The target is the RlpA-like protein double-psi beta-barrel domain-containing protein from leotiomyceta, possibly one domain of it.

Target sequence: MLLQNLVLFLAAGLSAALPSQNSIAVRDERTSLAERATHHGIATIYFQGGRPGSCRQTNPDSAMIVALSYILQKNESPGPYCGRKVRIRNTGSDDVNVKGKGNLIFATVADTCPSCDVDHLDLSLAAWNALTDNSPYSVAKIDWVFV

Starting binder, a 94-residue minibinder: MEKKKRAFMIEIYVRRRDGYSQYHNMIIAENGSGSKEELLDKILENMVISFAEIFKIGKDEIKVRRDENSLILKYESEGEIYEIEVTVKILEDQ

Co-folded model of the target and the binder:
Amino acid sequence: MLLQNLVLFLAAGLSAALPSQNSIAVRDERTSLAERATHHGIATIYFQGGRPGSCRQTNPDSAMIVALSYILQKNESPGPYCGRKVRIRNTGSDDVNVKGKGNLIFATVADTCPSCDVDHLDLSLAAWNALTDNSPYSVAKIDWVFV
Amino acid sequence: MEKKKRAFMIEIYVRRRDGYSQYHNMIIAENGSGSKEELLDKILENMVISFAEIFKIGKDEIKVRRDENSLILKYESEGEIYEIEVTVKILEDQ
């Protein structure tokens, strides 16, 4: 079950703290809400396997890259977010063996994850290791944004 | 005393009739007790739910065939027919 719509109901108590920002959003050629939102999701791991990704580049497992949900990449090659950068924060894990809570990394969208929901990032080995202090393979909770 | 986890590689092959194709994988770790069948069941449920919600199609519009280590899903989205093959491989201990 996806909880993507929950964010829309939580802002009622904080509206007085924000200045008006509406004019900037119009100028950015219909920048999607997904590009500006903070995503709350999970991080997993994938391997490049010597194959070109959906962004038409072959990257080593040492590259700081992610696969982005097919929902955002629209099953296109190259996907519309190819080359975009993301900032990812480790917010913990249900697996006690996963370390690195509080770590912050940057990575580049280089592929498409056909099984990921919109908030899920599938990380290269290098990105996983940086995010989790070289933890064993598992799942980490994350917050992330496009930058 | 550390508890060892088994890692599985889930391989996903996406094929579309217009020639689009993609390979992807994802690593998951389990506390050593899950079978490949149980993992495939969980993956199927998640994929079917996610696709149905996002593409606005009925869950019964996704045709599913299952082998011992793989799933084949067929569905139509935006006028295109997708075939997705999902396989599971055991990785070495971590």

Structures and effects alike were computed from modelled interfaces; nothing here was measured in an experiment.

Mutant 1: Arg16, His24 and Asn25

Once the binder's arginine 16 to serine, histidine 24 to tyrosine and asparagine 25 to valine were in the sequence, affinity was predicted to be much lower. The template, here the starting design, stayed. Its strand 2 His24 packed among target Tyr46, Cys113, Pro114 and Asp122, with hydrogen bonds to Asp122 and the backbone of Thr112. Asn25 hydrogen-bonded the backbone of target Phe47, while Arg16 made only slight contact with Asn75. The mutant had no reliable modelled pose, so its new contacts can't be read. Valine's side chain cannot hydrogen-bond, which may have contributed.

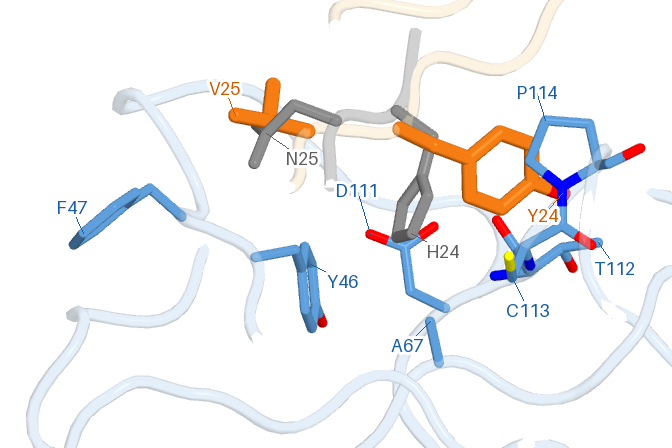
Histidine 24 to tyrosine and asparagine 25 to valine, laid onto the earlier pose near target Tyr46, Phe47, Thr112, Cys113 and Pro114 (old side chains gray, new ones orange, target residues blue). In every panel, a dashed line is a polar contact in that particular model; the text counts only contacts that most of the models share.

Mutant 2: Ile27 and Phe51

Isoleucine 27 to methionine with phenylalanine 51 to valine: the predicted binding outlook was strongly negative, and the template was kept. Ile27, on strand 2, packed on target Ile45, Phe47 and Tyr137 and paired backbone to backbone with Ile45. Phe51, on helix 1, packed on target Tyr70. No trustworthy pose came out for the mutant. Valine has no aromatic ring to offer Tyr70, a plausible part of the loss, though the two mutations weren't separated.

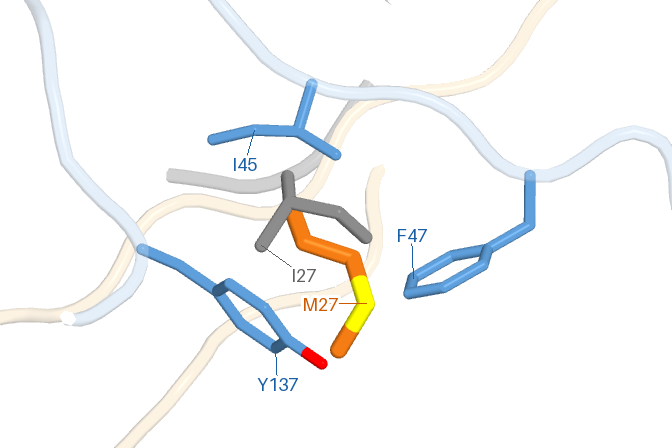
Isoleucine 27 to methionine, laid onto the earlier pose beside target Ile45, Phe47 and Tyr137.

Mutant 3: Arg16 and Gln94

The predicted effect of arginine 16 to glutamine and glutamine 94 to isoleucine on target engagement was a large reduction relative to the template, which carried on unchanged. Gln94, in a loop near the end of the binder, packed on target Pro136 and Tyr137 and hydrogen-bonded the backbone of Tyr137. Arg16 had little contact to lose. The mutant's placement was too uncertain to interpret, but isoleucine's side chain could not have replaced that hydrogen bond.

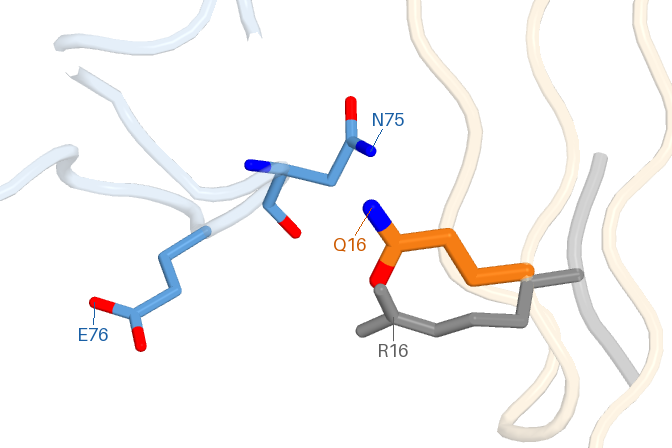
Arginine 16 to glutamine, laid onto the earlier pose near target Asn75 and Glu76.

Mutant 4: Arg16 and Asn25

With arginine 16 to threonine and asparagine 25 to isoleucine, binding was expected to decrease greatly relative to the template, so neither mutation was kept. Asn25 again stood to lose its packing on target Tyr46 and Phe47 and its hydrogen bond to the Phe47 backbone. Like valine, isoleucine is greasy and can't make that bond through its side chain. That is an inference, as this pose was also unreliable.

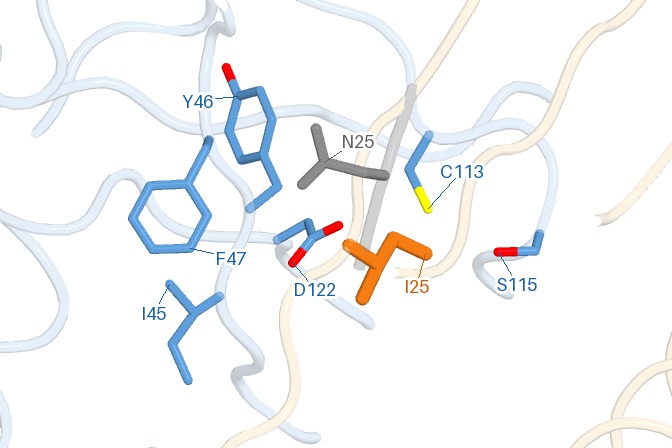
Asparagine 25 to isoleucine, laid onto the earlier pose near target Ile45, Tyr46, Phe47 and Asp122.

Mutant 5: Met26, Phe51 and Ile54

Adding methionine 26 to arginine, phenylalanine 51 to methionine and isoleucine 54 to tyrosine was predicted to make binding weaker, and the template stayed. Met26, on strand 2, had packed on target Thr44, His120 and Asp122. Arg26 instead formed a salt bridge with Asp122 and a hydrogen bond with Ser115. But the pose shifted: residue 51 lost steady contact with the target, Tyr54 swapped Ile71 for a faint touch on Asn75, and the binder's Phe55 came off Tyr70. The new charged contact probably didn't make up for the lost helix packing.

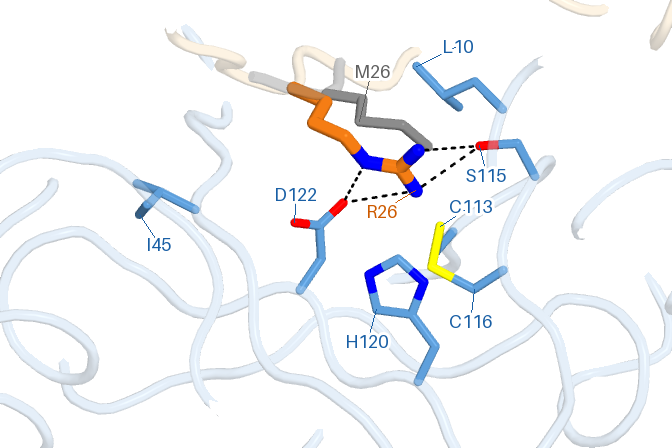
Methionine 26 to arginine near target Ser115, His120 and Asp122, with the old binder laid onto the new pose.

Mutant 6: Arg17 and Asn25

In the mutant with arginine 17 to serine and asparagine 25 to arginine, recognition of the target was predicted to be far poorer than in the template, which was retained. Arg17 sat in a loop without steady target contact, so Asn25 had more to lose. Arginine can hydrogen-bond, but it is much larger than asparagine and charged, which may not suit the space by Tyr46 and Phe47. With no dependable pose, that remains a guess.

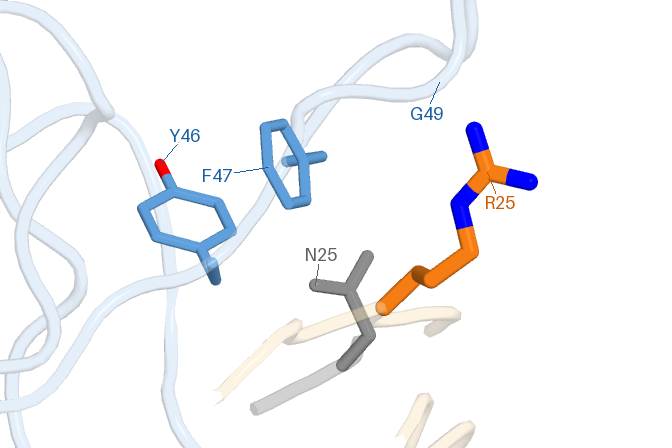
Asparagine 25 to arginine, laid onto the earlier pose near target Tyr46, Phe47 and Gly49.

Mutant 7: Tyr20 and Phe51

Once tyrosine 20 to arginine and phenylalanine 51 to leucine were in the sequence, affinity was predicted to be much lower, and the template held. Tyr20, on strand 2, packed on target Asn75 and Glu76; Phe51 packed on Tyr70. The model couldn't settle on a pose. Leucine keeps position 51 greasy but drops the ring, so hydrophobicity alone may not be enough opposite Tyr70.

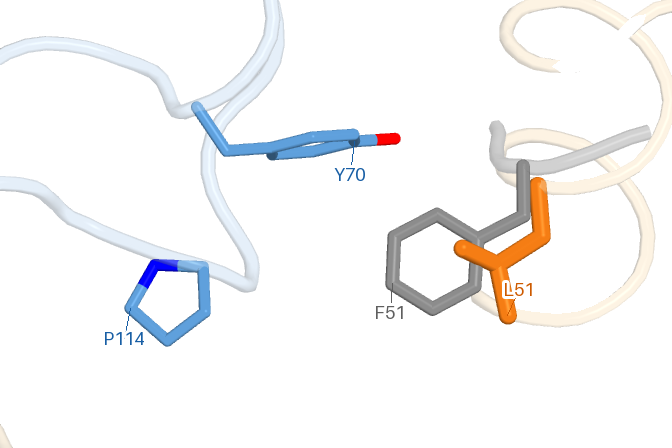
Phenylalanine 51 to leucine, laid onto the earlier pose near target Tyr70 and Pro114.

Mutant 8: Tyr20 and His24

Tyrosine 20 to histidine with histidine 24 to tyrosine: the predicted binding outlook was strongly negative, so the template was unchanged. The mutations put at risk Tyr20's packing on target Asn75 and Glu76 and His24's hydrogen bonds to Asp122 and the Thr112 backbone. Tyrosine is bulkier than histidine and may crowd site 24. Again there was no pose to confirm it, and the pair can't be untangled.

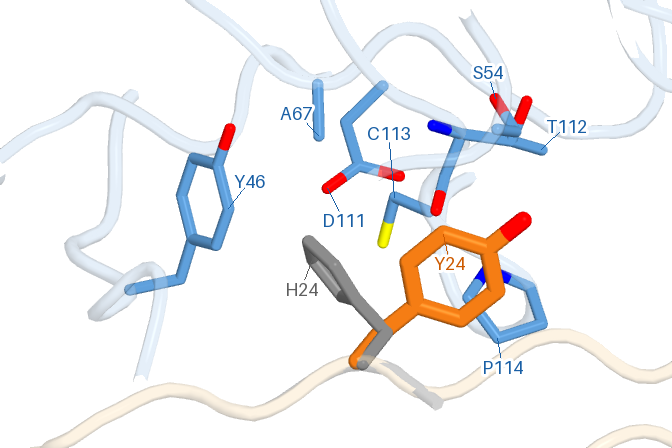
Histidine 24 to tyrosine, laid onto the earlier pose near target Tyr46, Asp111, Thr112, Cys113 and Pro114.

Mutant 9: Met1 and Asn46

The predicted effect of methionine 1 to lysine and asparagine 46 to lysine on target engagement was an improvement over the template, and this mutant became the new template. Residue 1 is in the leading loop and residue 46 is on helix 1. Neither had steady target contact before or after, so the contacts don't explain the gain.

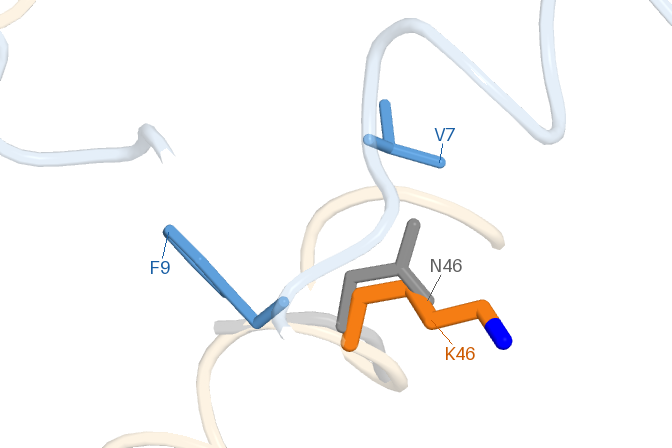
Asparagine 46 to lysine near target Val7 and Phe9, with the old binder laid onto the new pose.

Mutant 10: Ile28, Glu30 and Glu53

With isoleucine 28 to methionine, glutamate 30 to alanine and glutamate 53 to aspartate, binding was expected to decrease greatly relative to the template, and all three were dropped. Met28 gained packing on target Thr44 and Val139, and Asp53 hydrogen-bonded Tyr70. However, the pose shifted: Val14 lost Pro114, Tyr20 lost its packing on Asn75, and Arg16 lost a hydrogen bond to the Asn75 backbone. Losing that strand contact probably outweighed the gains.

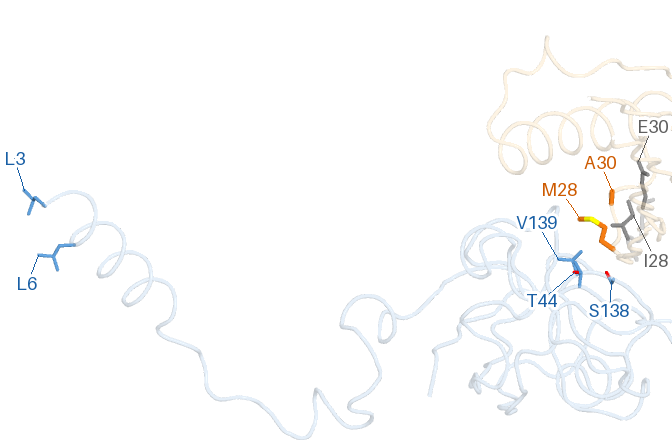
Isoleucine 28 to methionine and glutamate 30 to alanine near target Thr44, Ser138 and Val139.

Mutant 11: Ile27 and Phe51

Adding isoleucine 27 to valine and phenylalanine 51 to tyrosine was predicted to make binding tighter, and the mutant became the template. Val27 kept its backbone pairing with target Ile45 and its packing on Phe47 and Tyr137, losing only the packing on Ile45. Tyr51 still packed on Tyr70 and added a hydrogen bond to the Pro114 backbone. The binder's Met47 also reached Ser115. Tyrosine keeps the ring and brings a hydroxyl, which likely helped, though valine's share is unknown.

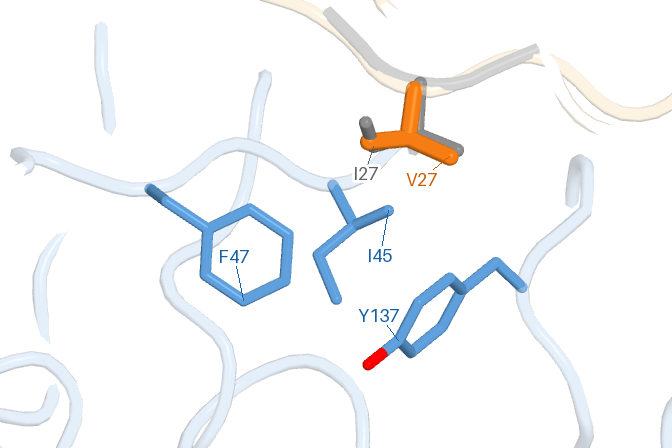
Isoleucine 27 to valine beside target Ile45, Phe47 and Tyr137.

Mutant 12: Ile12 and Lys46

In the mutant with isoleucine 12 to valine and lysine 46 to histidine, recognition of the target was predicted to be far poorer than in the template, which was kept. Val12 still packed on target Pro114. His46 gave up Lys46's hydrogen bond to the Ser115 backbone and packed on Asp117 instead. Lys5 also lost Asp95, and Tyr20 lost Asn75. These changes fit a loss but don't clearly account for its size.

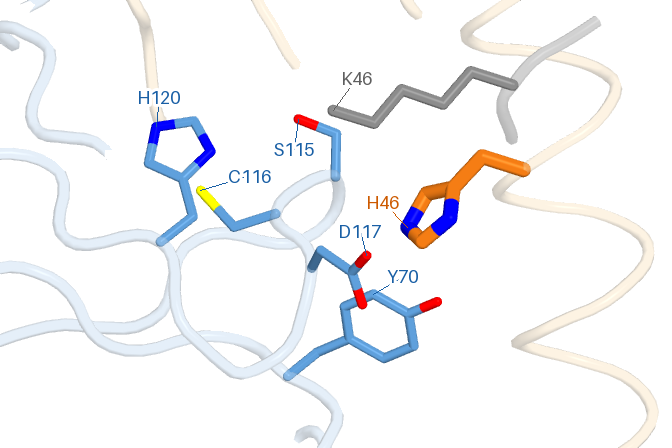
Lysine 46 to histidine near target Ser115, Asp117 and His120.

Mutant 13: Tyr20 and Tyr23

Once tyrosine 20 to tryptophan and tyrosine 23 to arginine were in the sequence, affinity was predicted to be lower, and the template stayed. Trp20 hydrogen-bonded target Ser77 but no longer packed on Asn75 and Glu76. Arg23 still packed on target Arg51, now placing like charges together, a probable penalty. New hydrogen bonds from Gln22 to Asp111 and Tyr51 to Asn75 evidently didn't compensate.

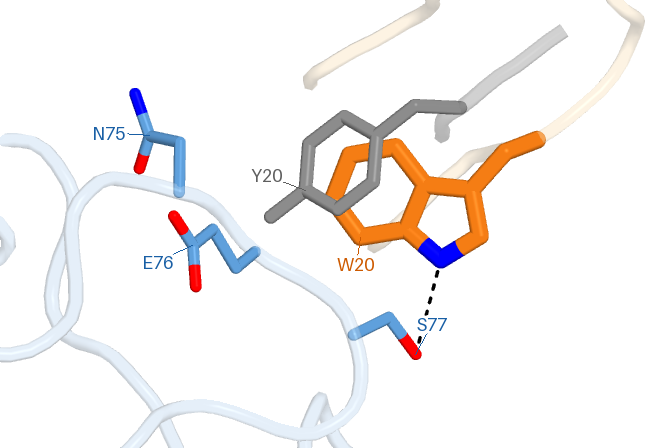
Tyrosine 20 to tryptophan near target Asn75, Glu76 and Ser77.

Mutant 14: Glu2, Gly32 and Ile54

Glutamate 2 to isoleucine, glycine 32 to glutamate and isoleucine 54 to tyrosine: the predicted binding outlook was positive, and all three were carried into the new template. Residues 2 and 32, both in loops, had no steady target contact. Tyr54 packed on target Tyr70 and Ile71, as Ile54 had; its aromatic ring may suit Tyr70. Ile12 gained Ser115, but Lys5 lost its salt bridge with Asp95 and Phe55 lost Tyr70, so the contacts explain the gain only poorly.

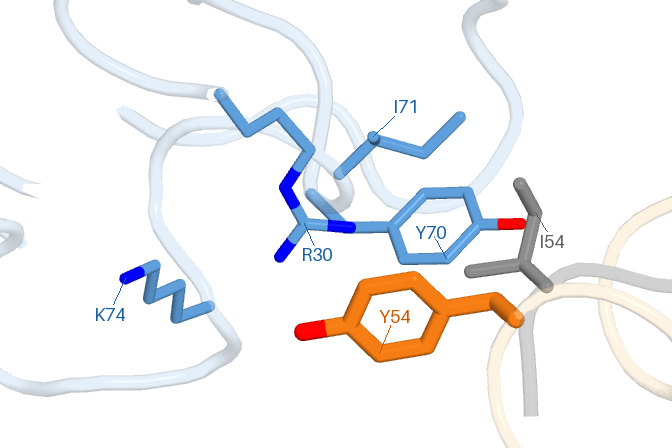
Isoleucine 54 to tyrosine near target Arg30, Tyr70, Ile71 and Lys74.

Mutant 15: Gln22, Met26 and Lys46

The predicted effect of glutamine 22 to leucine, methionine 26 to phenylalanine and lysine 46 to arginine on target engagement was a reduction relative to the template, so none was kept. Leu22 packed on target Thr112 and Pro114 but couldn't replace Gln22's side-chain hydrogen bond to the Thr112 backbone, a likely cost. Phe26 only grazed the surface where Met26 had packed on Thr44, His120 and Asp122. Residue 46 lacked steady contact either way.

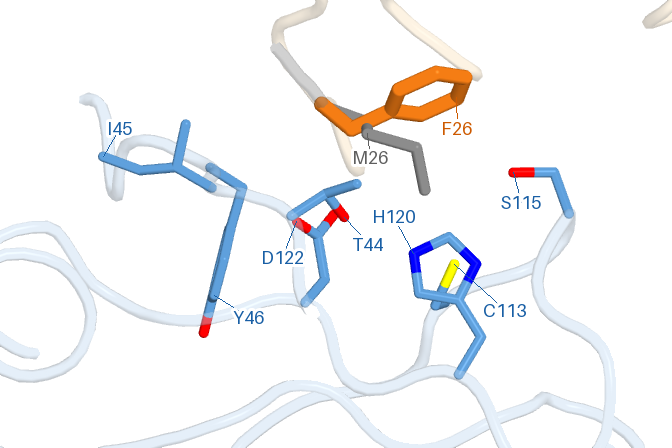
Methionine 26 to phenylalanine near target Thr44, Ser115, His120 and Asp122.

The best design

The best design was mutant 14, predicted to be far better than the starting binder.

Final sequence: KIKKKRAFMIEIYVRRRDGYSQYHNMVIAENESGSKEELLDKILEKMVISYAEYFKIGKDEIKVRRDENSLILKYESEGEIYEIEVTVKILEDQ

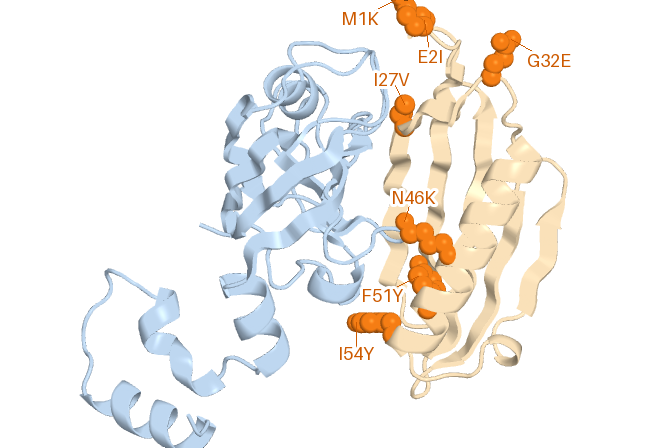
The whole final complex, with the target pale blue, the binder pale orange and the side chains that differ from the start shown as orange spheres.

What this target wants from a binder

The predictions favor a polar centre on strand 2. Gln22 and His24 hydrogen-bond the Thr112 backbone, and Asn25 that of Phe47. Every replacement tried at these positions sat in a losing mutant, though always with other mutations. Keep side chains there that can hydrogen-bond, and avoid greasy or oversized ones.

Around that centre, Met26 looks best left as a flexible, uncharged side chain; arginine and phenylalanine both came with losses. Valine worked at 27 alongside Tyr51, while methionine there failed alongside Val51. Tyr20 seems worth keeping against Asn75 and Glu76, since arginine, histidine and tryptophan all appeared in weaker predictions. At 23, avoid positive charge facing target Arg51.

On helix 1, Tyr70 appears to want an aromatic partner at 51, ideally tyrosine; valine, leucine and methionine all came with losses. Tyrosine at 54 was favored only once Tyr51 was present, and failed in an earlier mutant whose pose shifted. On strand 1, small greasy residues at 12 and 14 cover Pro114.

Finally, the changes at 1, 2, 32 and 46 arrived in improved mutants without contacts to explain them, so treat them as passengers or indirect helpers until tested singly.